# Nanobody design against a bacterial SH3 domain-containing protein

Target, a bacterial SH3 domain-containing protein: MKFIAIRQHRSEFPNPITFQKGTYLNIGEKYLGENNWDHWFFCTVEGQSGGWVPEQIIDRVDENSGYALENYTAKELEVNAGDELKVDQSLNGWMWCTRIQDGESGWVPENLLVQKLK

Starting nanobody, numbered sequentially along the chain: QVQLVETGGGLVQPGGSLRLSCTASGFSLKHSGMNWVRQAPGKGLEWLSGISFYGGRKYYADSVKGRFTISRDNAKNTLYLQMNSLQPDDTAVYFCAKDRYPGGFTIGDIEDLGYWGQGTQVTVSS

Predicted structure:
Amino acid sequence: MKFIAIRQHRSEFPNPITFQKGTYLNIGEKYLGENNWDHWFFCTVEGQSGGWVPEQIIDRVDENSGYALENYTAKELEVNAGDELKVDQSLNGWMWCTRIQDGESGWVPENLLVQKLK
Amino acid sequence: QVQLVETGGGLVQPGGSLRLSCTASGFSLKHSGMNWVRQAPGKGLEWLSGISFYGGRKYYADSVKGRFTISRDNAKNTLYLQMNSLQPDDTAVYFCAKDRYPGGFTIGDIEDLGYWGQGTQVTVSS
Repeated sequence: MKFIAIRQHRSEFPNPITFQKGTYLNIGEKYLGENNWDHWFFCTVEGQSGGWVPEQIIDRVDENSGYALENYTAKELEVNAGDELKVDQSLNGWMWCTRIQDGESGWVPENLLVQKLK
Repeated sequence: QVQLVETGGGLVQPGGSLRLSCTASGFSLKHSGMNWVRQAPGKGLEWLSGISFYGGRKYYADSVKGRFTISRDNAKNTLYLQMNSLQPDDTAVYFCAKDRYPGGFTIGDIEDLGYWGQGTQVTVSS
């Protein structure tokens, strides 16, 4: 399913948090946001600087700890307006996209995307 | 209680400088992208500047690039806007605002801002 980016997006995380199912997570603050945007927690894993993790993949043990339910990466795709993208899935307001031009993949906020009609 | 409070506005002569402050309570500024927006009398909202969640990227509208500098002090939970070379058309109410979603930064879109301060008046007049 093809989409077009209508604005640019830049990633803040040069080393996005990345882990496998079963990884121990240190769970920090919940993102202050509206609706879907507040289903994210700032987590750390050993050896990484941390990042936002969707609530759905956290098997919480207590207030500050849990385990990963799935493999995950917080890698964001940096896009410019007009970039053509294939969307594979969406999660809490973000879409996992692949840029058609170069095949690079990552998360993009859904409100930056419009569906390309045939 | 989530709150953003702007201070530092006032009357200044053309060519002058002001520093605006925006103090956050109820959330950590260091984990949010933050922005400055203004509204001149009788005009719509104009995005001016943004600073990324990590603080390493700063963005400016062309109208203020080179004159305004955004910064933050995470220990004081405070966002700043240093405004230099002010002109009469910089007269406006200035707001700070928090990005709506986590992660990266989207340049210049008011619709991506979630929480807003109440604003501080800046008047540039001889």

All structures and outcomes here come from computational prediction, and none has been measured.

## G104S

Binder Gly104, in CDR3, hydrogen-bonds through its backbone to target Glu76. Changing it to serine is predicted to be neutral, and the starting design remains the current lead.

Ser104 keeps that bond, adds hydrogen bonds to target Glu76 and the Glu12 backbone, and rests against Ser11 and Glu12. Binder Ser52 loses its contact with target Glu12. The new polar bonds may only repay the cost of displacing water.

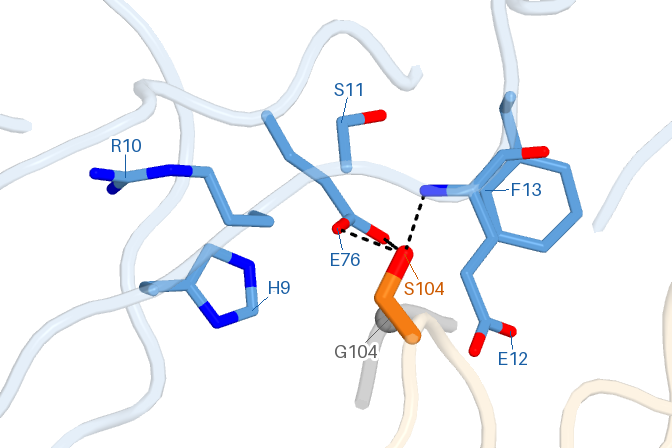
G104S, with the old residue in gray, the new one in orange and target residues, including Ser11, Glu12 and Glu76, in blue. The close-ups each come from a single predicted structure, whose polar contacts are dashed; the description keeps to bonds found in a majority of the models.

## S32H and G104S

This variant pairs the same serine with a change at binder Ser32, a CDR1 residue that only grazes target Tyr31. The modelled interface improves, and both changes enter the current lead.

His32 lies against target Tyr31 and Leu32 and hydrogen-bonds to Glu29. Ser104 behaves as before, and binder Pro102 gains a backbone hydrogen bond to target Trp94. Since G104S alone is neutral, the histidine probably supplies the gain, perhaps by filling space that serine leaves empty.

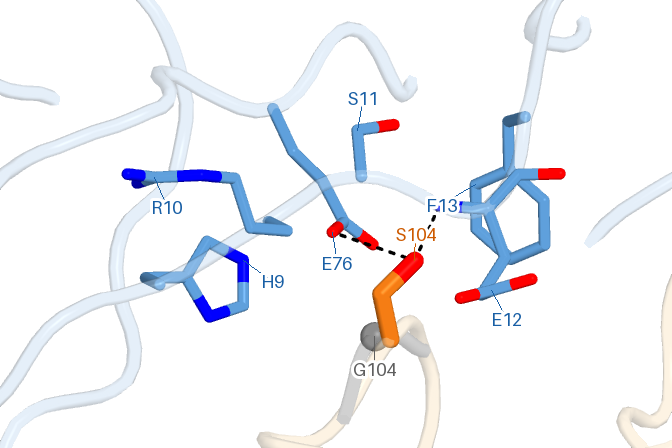
G104S beside target Ser11, Glu12 and Glu76.

## R57K

Binder Arg57, in CDR2, forms a salt bridge with target Glu12. Lysine is predicted to bind about as well, so arginine stays.

Lys57 keeps the positive charge but makes no lasting contact with the target, which suggests that this salt bridge contributes little.

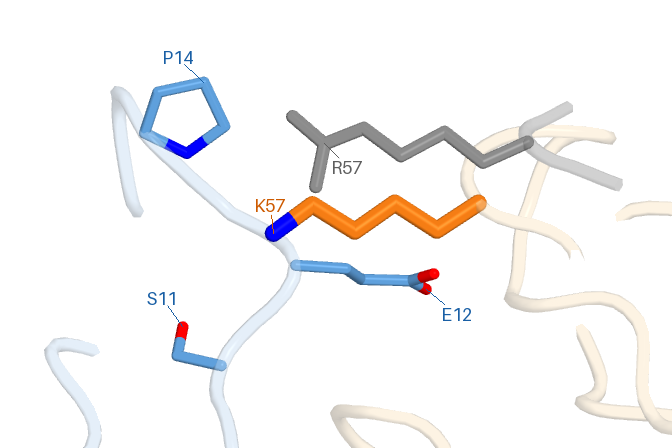
R57K near target Ser11, Glu12 and Pro14.

## Y101L and P102Y

In CDR3, binder Tyr101 sits against target Trp37, Trp94 and Pro109, while binder Pro102 nestles among target Tyr31, Trp37, Trp40, Trp52 and Trp94. Their backbones hydrogen-bond to target Tyr31 and Trp94, respectively. Replacing both is predicted to be strongly deleterious, and the current lead stands.

The variant cannot be placed reliably on the target, so its contacts are unknown. Tyrosine may be too large for the proline's site and leucine a poor substitute for a flat ring, but the two effects cannot be separated.

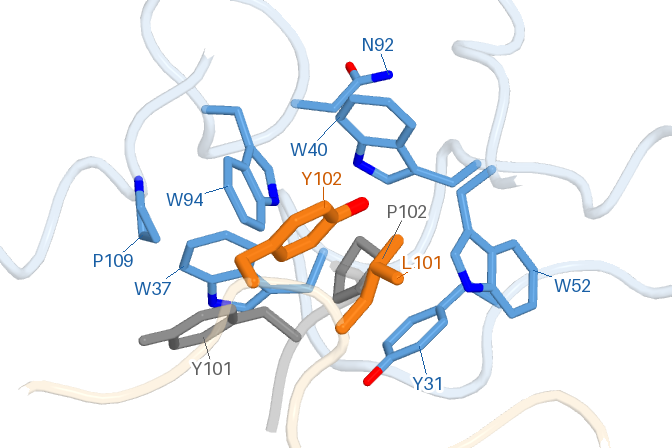
Y101L and P102Y laid onto the earlier design's pose, among target Tyr31, Trp37, Trp40, Trp52, Trp94 and Pro109.

## I107Y

Binder Ile107, in CDR3, has no consistent target contact in the current lead. The tyrosine variant is predicted to bind better and is carried forward.

Tyr107 only brushes target Glu12. Elsewhere, binder Asp99 and Arg100 gain hydrogen bonds to target Tyr31, while binder His32 and Pro102 lose some packing. The tyrosine's own contact hardly explains the gain, which may reflect how the loop settles.

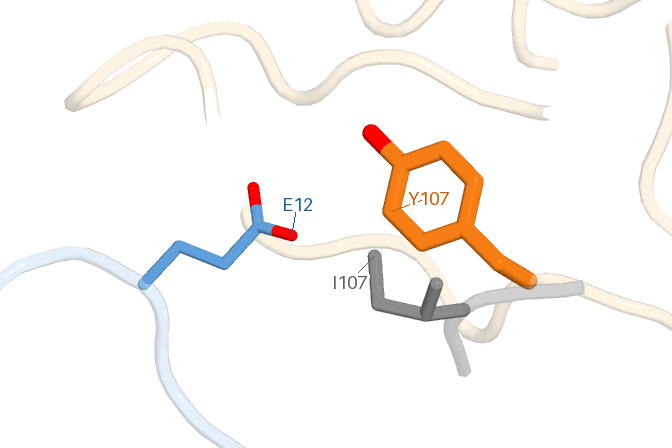
I107Y beside target Glu12.

## Y101A

This change removes the ring that binder Tyr101 sets against target Trp37, Trp94 and Pro109. The modelled interface deteriorates sharply, and tyrosine is retained.

Ala101 keeps the backbone bond to target Tyr31 and still touches Trp37, but it reaches neither Trp94 nor Pro109. Binder Asp99 also loses a hydrogen bond to target Tyr31, and new CDR1 and CDR2 contacts do not compensate. This single change isolates the tyrosine side chain, whose value probably lies in covering a broad nonpolar surface.

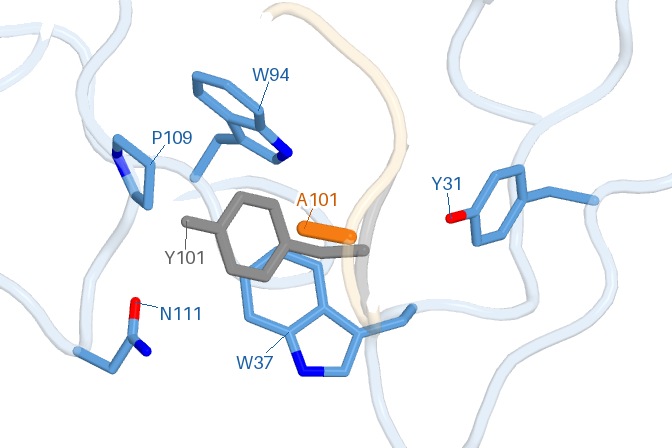
Y101A with target Tyr31, Trp37, Trp94 and Pro109.

## H32Y

Binder His32, in CDR1, now rests only against target Tyr31. Tyrosine in its place is predicted to be deleterious, so histidine stays.

Tyr32 makes more contacts, touching target Tyr31 and Leu32 and hydrogen-bonding to Glu29 and the Leu32 backbone. However, binder Asp99 and Arg100 lose hydrogen bonds to target Tyr31. The larger ring may disturb the neighbouring CDR3, although the contacts alone do not establish this.

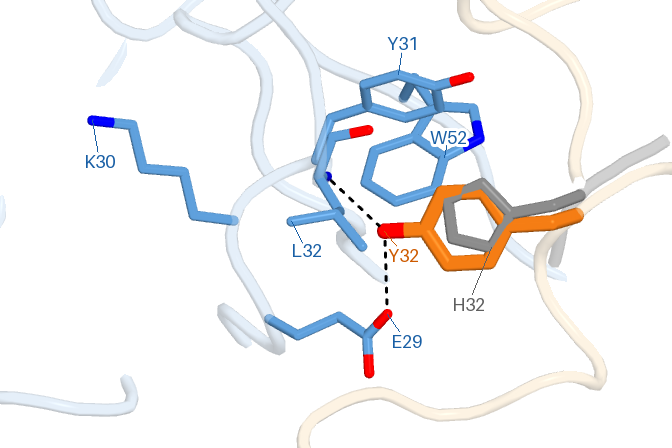
H32Y near target Glu29, Tyr31 and Leu32.

## Y101I and Y115W

Both changes fall in CDR3, where binder Tyr101 covers target Trp37, Trp94 and Pro109, and binder Tyr115 touches target Leu32 and Gly33. The variant is predicted to bind much worse and is set aside.

Ile101 keeps the backbone bond and reaches target Trp37 and Pro109, but misses Trp94. Binder Trp115 touches only target Leu32, and binder Asp99 and Arg100 again lose bonds to target Tyr31. The missing tryptophan contact echoes Y101A, though Y115W may share the responsibility.

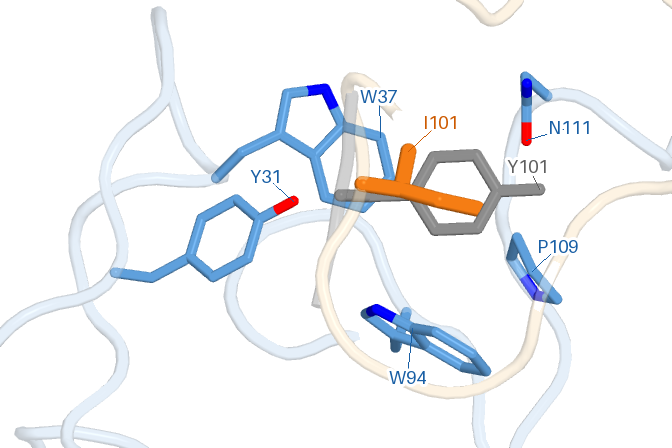
Y101I with target Tyr31, Trp37, Trp94 and Pro109.

## K98F, Y101M, S104H and T106L

Alongside Tyr101, this variant alters three polar residues of the binder's CDR3. Lys98 hydrogen-bonds to target Tyr31 and the Leu32 backbone, Ser104 to target Glu76 and the Glu12 backbone, and Thr106 to the target Gln8 backbone. The combination is predicted to be strongly deleterious, and none of it is kept.

All those bonds disappear. Phe98 lies against target Tyr31 and Leu32, and Leu106 against target Leu112. Met101 keeps its backbone bond but shifts to target Gly93, leaving target Trp94 and Pro109 to binder His104. Lost polar anchors and the missing tyrosine ring are both plausible causes.

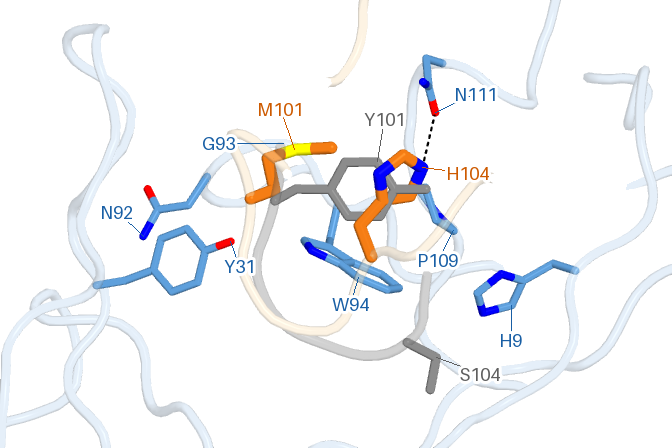
Y101M and S104H near target Tyr31, Gly93, Trp94 and Pro109.

## D109V

Binder Asp109, in CDR3, lies against target Arg7 and forms a salt bridge with it. With valine the modelled interface improves, and this variant becomes the current lead.

Val109 still touches target Arg7, without the charge pairing. Binder His32 gains packing and a hydrogen bond at target Leu32, while binder Asp99, Arg100 and Pro102 lose hydrogen bonds. These contacts give no clear explanation. Possibly the aspartate costs more to strip of water than its salt bridge returns.

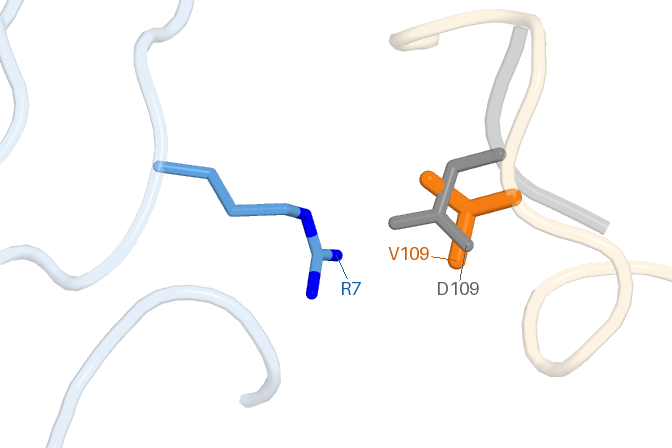
D109V beside target Arg7.

## L29I, G33S, K58T and F105V

Binder Leu29 and Gly33 lie in CDR1, Lys58 in CDR2 and Phe105 in CDR3, and none has a stable target contact in the current lead. Together the changes are predicted to be beneficial, and all four are carried forward.

Only Val105 reaches the target, grazing Glu12. Binder Asp99 gains packing and a hydrogen bond with target Tyr31, and binder Pro102 regains target Trp37, while binder His31 and His32 lose hydrogen bonds. An indirect effect on loop shape seems likely, and no single change can be credited.

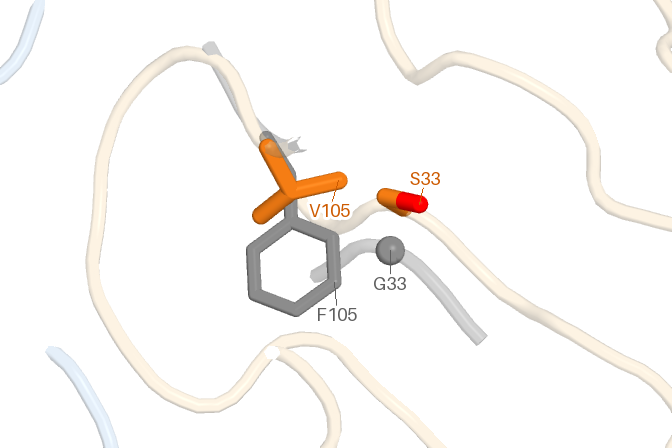
F105V and G33S, with no target residue close enough to be drawn.

## H32Y, F53G, Y107P and V109R

These changes span the binder's three CDRs. His32 touches target Tyr31 and Trp52, Phe53 rests on target Phe13, Tyr107 now hydrogen-bonds to target Glu12, and Val109 skims target Arg7. The modelled interface deteriorates greatly, leaving the current lead unchanged.

Tyr32 again adds bonds to target Glu29 and Leu32, but Gly53 scarcely reaches target Phe13 and Pro107 has no stable contact. Binder Arg109 brings a positive charge close to target Arg7. Repulsion, lost packing and the previously unfavourable H32Y could all contribute.

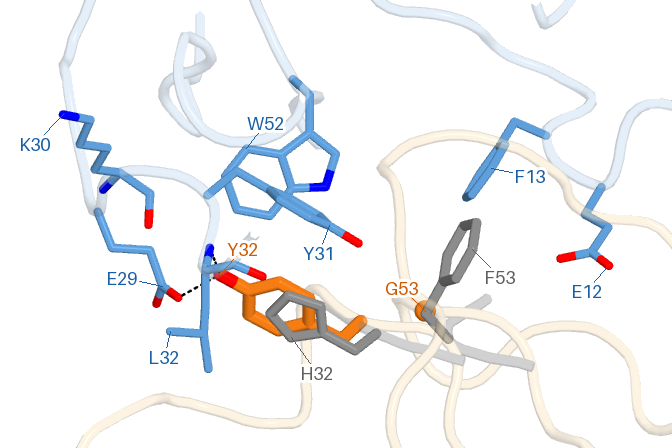
H32Y and F53G with target Phe13, Glu29, Tyr31, Leu32 and Trp52.

## D99I

Binder Asp99, in CDR3, lies against target Tyr31 and hydrogen-bonds to it through both backbone and side chain. Isoleucine is predicted to bind far worse, so aspartate remains.

Ile99 keeps only the backbone bond. Hydrogen bonds from binder Tyr59 to target Glu12 and from binder Thr106 to target Arg7 also go, though others form. Because the Asp99 side-chain bond is absent from some earlier leads, its loss is probably only part of the cause; a branched, nonpolar residue may also distort the loop.

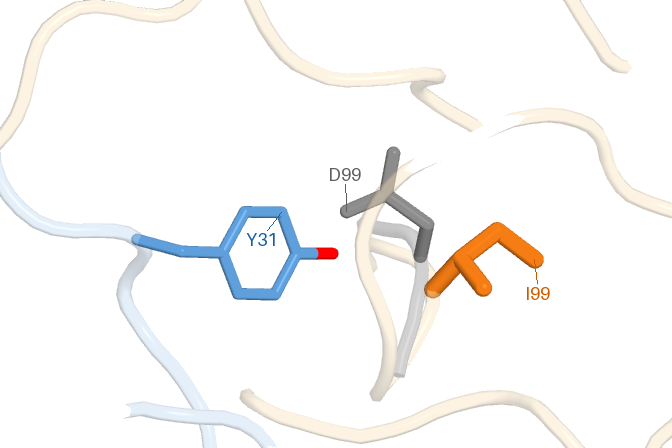
D99I beside target Tyr31.

## H31M and H32F

In CDR1, binder His31 contacts target Phe42 and Trp52, and binder His32 contacts target Tyr31 and Trp52. Replacing the pair is predicted to be deleterious, and both histidines stay.

Met31 keeps its predecessor's partners and adds target Glu29. Phe32 trades target Trp52 for Leu32, and binder Pro102 loses target Trp37. As with H32Y, a larger ring may fit position 32 less well, but the methionine's share is unknown.

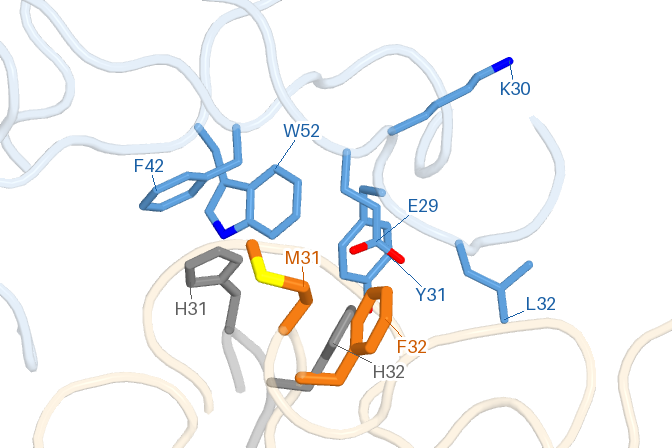
H31M and H32F near target Glu29, Tyr31, Leu32, Phe42 and Trp52.

## F53W, D99G, P102A and S104Y

Binder Phe53, in CDR2, touches target Phe13. In CDR3, Asp99 holds target Tyr31, Pro102 sits among target Tyr31, Trp37, Trp40 and Trp52, and Ser104 bonds to target Glu12 and Glu76. The variant is predicted to bind much worse and is not adopted.

Trp53 adds target Phe42, but Gly99 retains only its backbone bond, and Ala102 loses target Trp37 and a backbone bond to Trp94. Tyr104 gives up the serine's bonds and moves onto target His9, Trp94, Pro109 and Leu112, while binder Tyr101 loses target Pro109. Crowding between the tyrosines and a looser loop are both plausible, though neither is isolated.

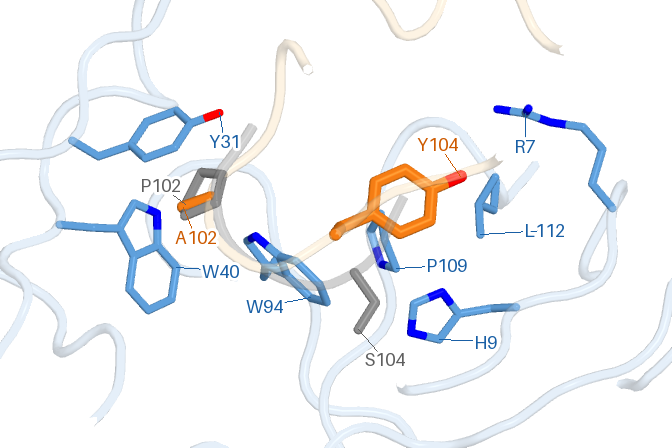
S104Y and P102A among target His9, Tyr31, Trp40, Trp94, Pro109 and Leu112.

## The resulting design and what the target favours

The best design carries L29I, S32H, G33S, K58T, G104S, F105V, I107Y and D109V. It is predicted to bind far better than the starting nanobody, and its interface is modelled with confidence.

Final sequence: QVQLVETGGGLVQPGGSLRLSCTASGFSIKHHSMNWVRQAPGKGLEWLSGISFYGGRTYYADSVKGRFTISRDNAKNTLYLQMNSLQPDDTAVYFCAKDRYPGSVTYGVIEDLGYWGQGTQVTVSS

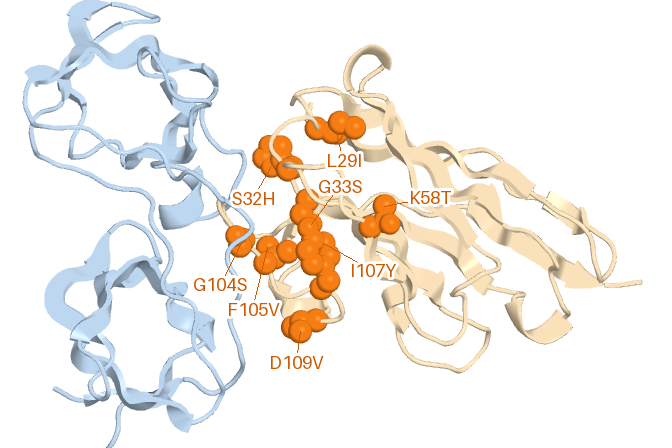
The final complex, with the target in pale blue, the binder in pale orange and side chains that differ from the start as orange spheres.

The predictions favour a binder whose CDR3 fits the aromatic surface formed by target Tyr31, Trp37, Trp40, Trp52 and Trp94. The clearest preferences are a broad aromatic side chain at binder position 101, supplied by tyrosine, and a short polar one at 99, supplied by aspartate. The binder's compact Pro102 and hydrogen-bonding Lys98 also appear central, although they are only tested alongside other changes.

Around this core, the models favour histidine at binder position 32 and tyrosine at 107, near target Glu12. At binder position 109, valine outperforms aspartate despite the neighbouring target Arg7. Binder position 104 accepts glycine or serine, and keeping binder His31 and Phe53 against the target's aromatic rings is consistent with the results.

The predictions argue against smaller or aliphatic residues at binder position 101, isoleucine at 99 and larger rings at 32. Less directly, they disfavour bulky residues at 102 or 104 and a positive charge beside target Arg7. Extra hydrogen bonds and peripheral salt bridges are poor guides to predicted binding here, while changes with little direct contact can help when the core is left intact.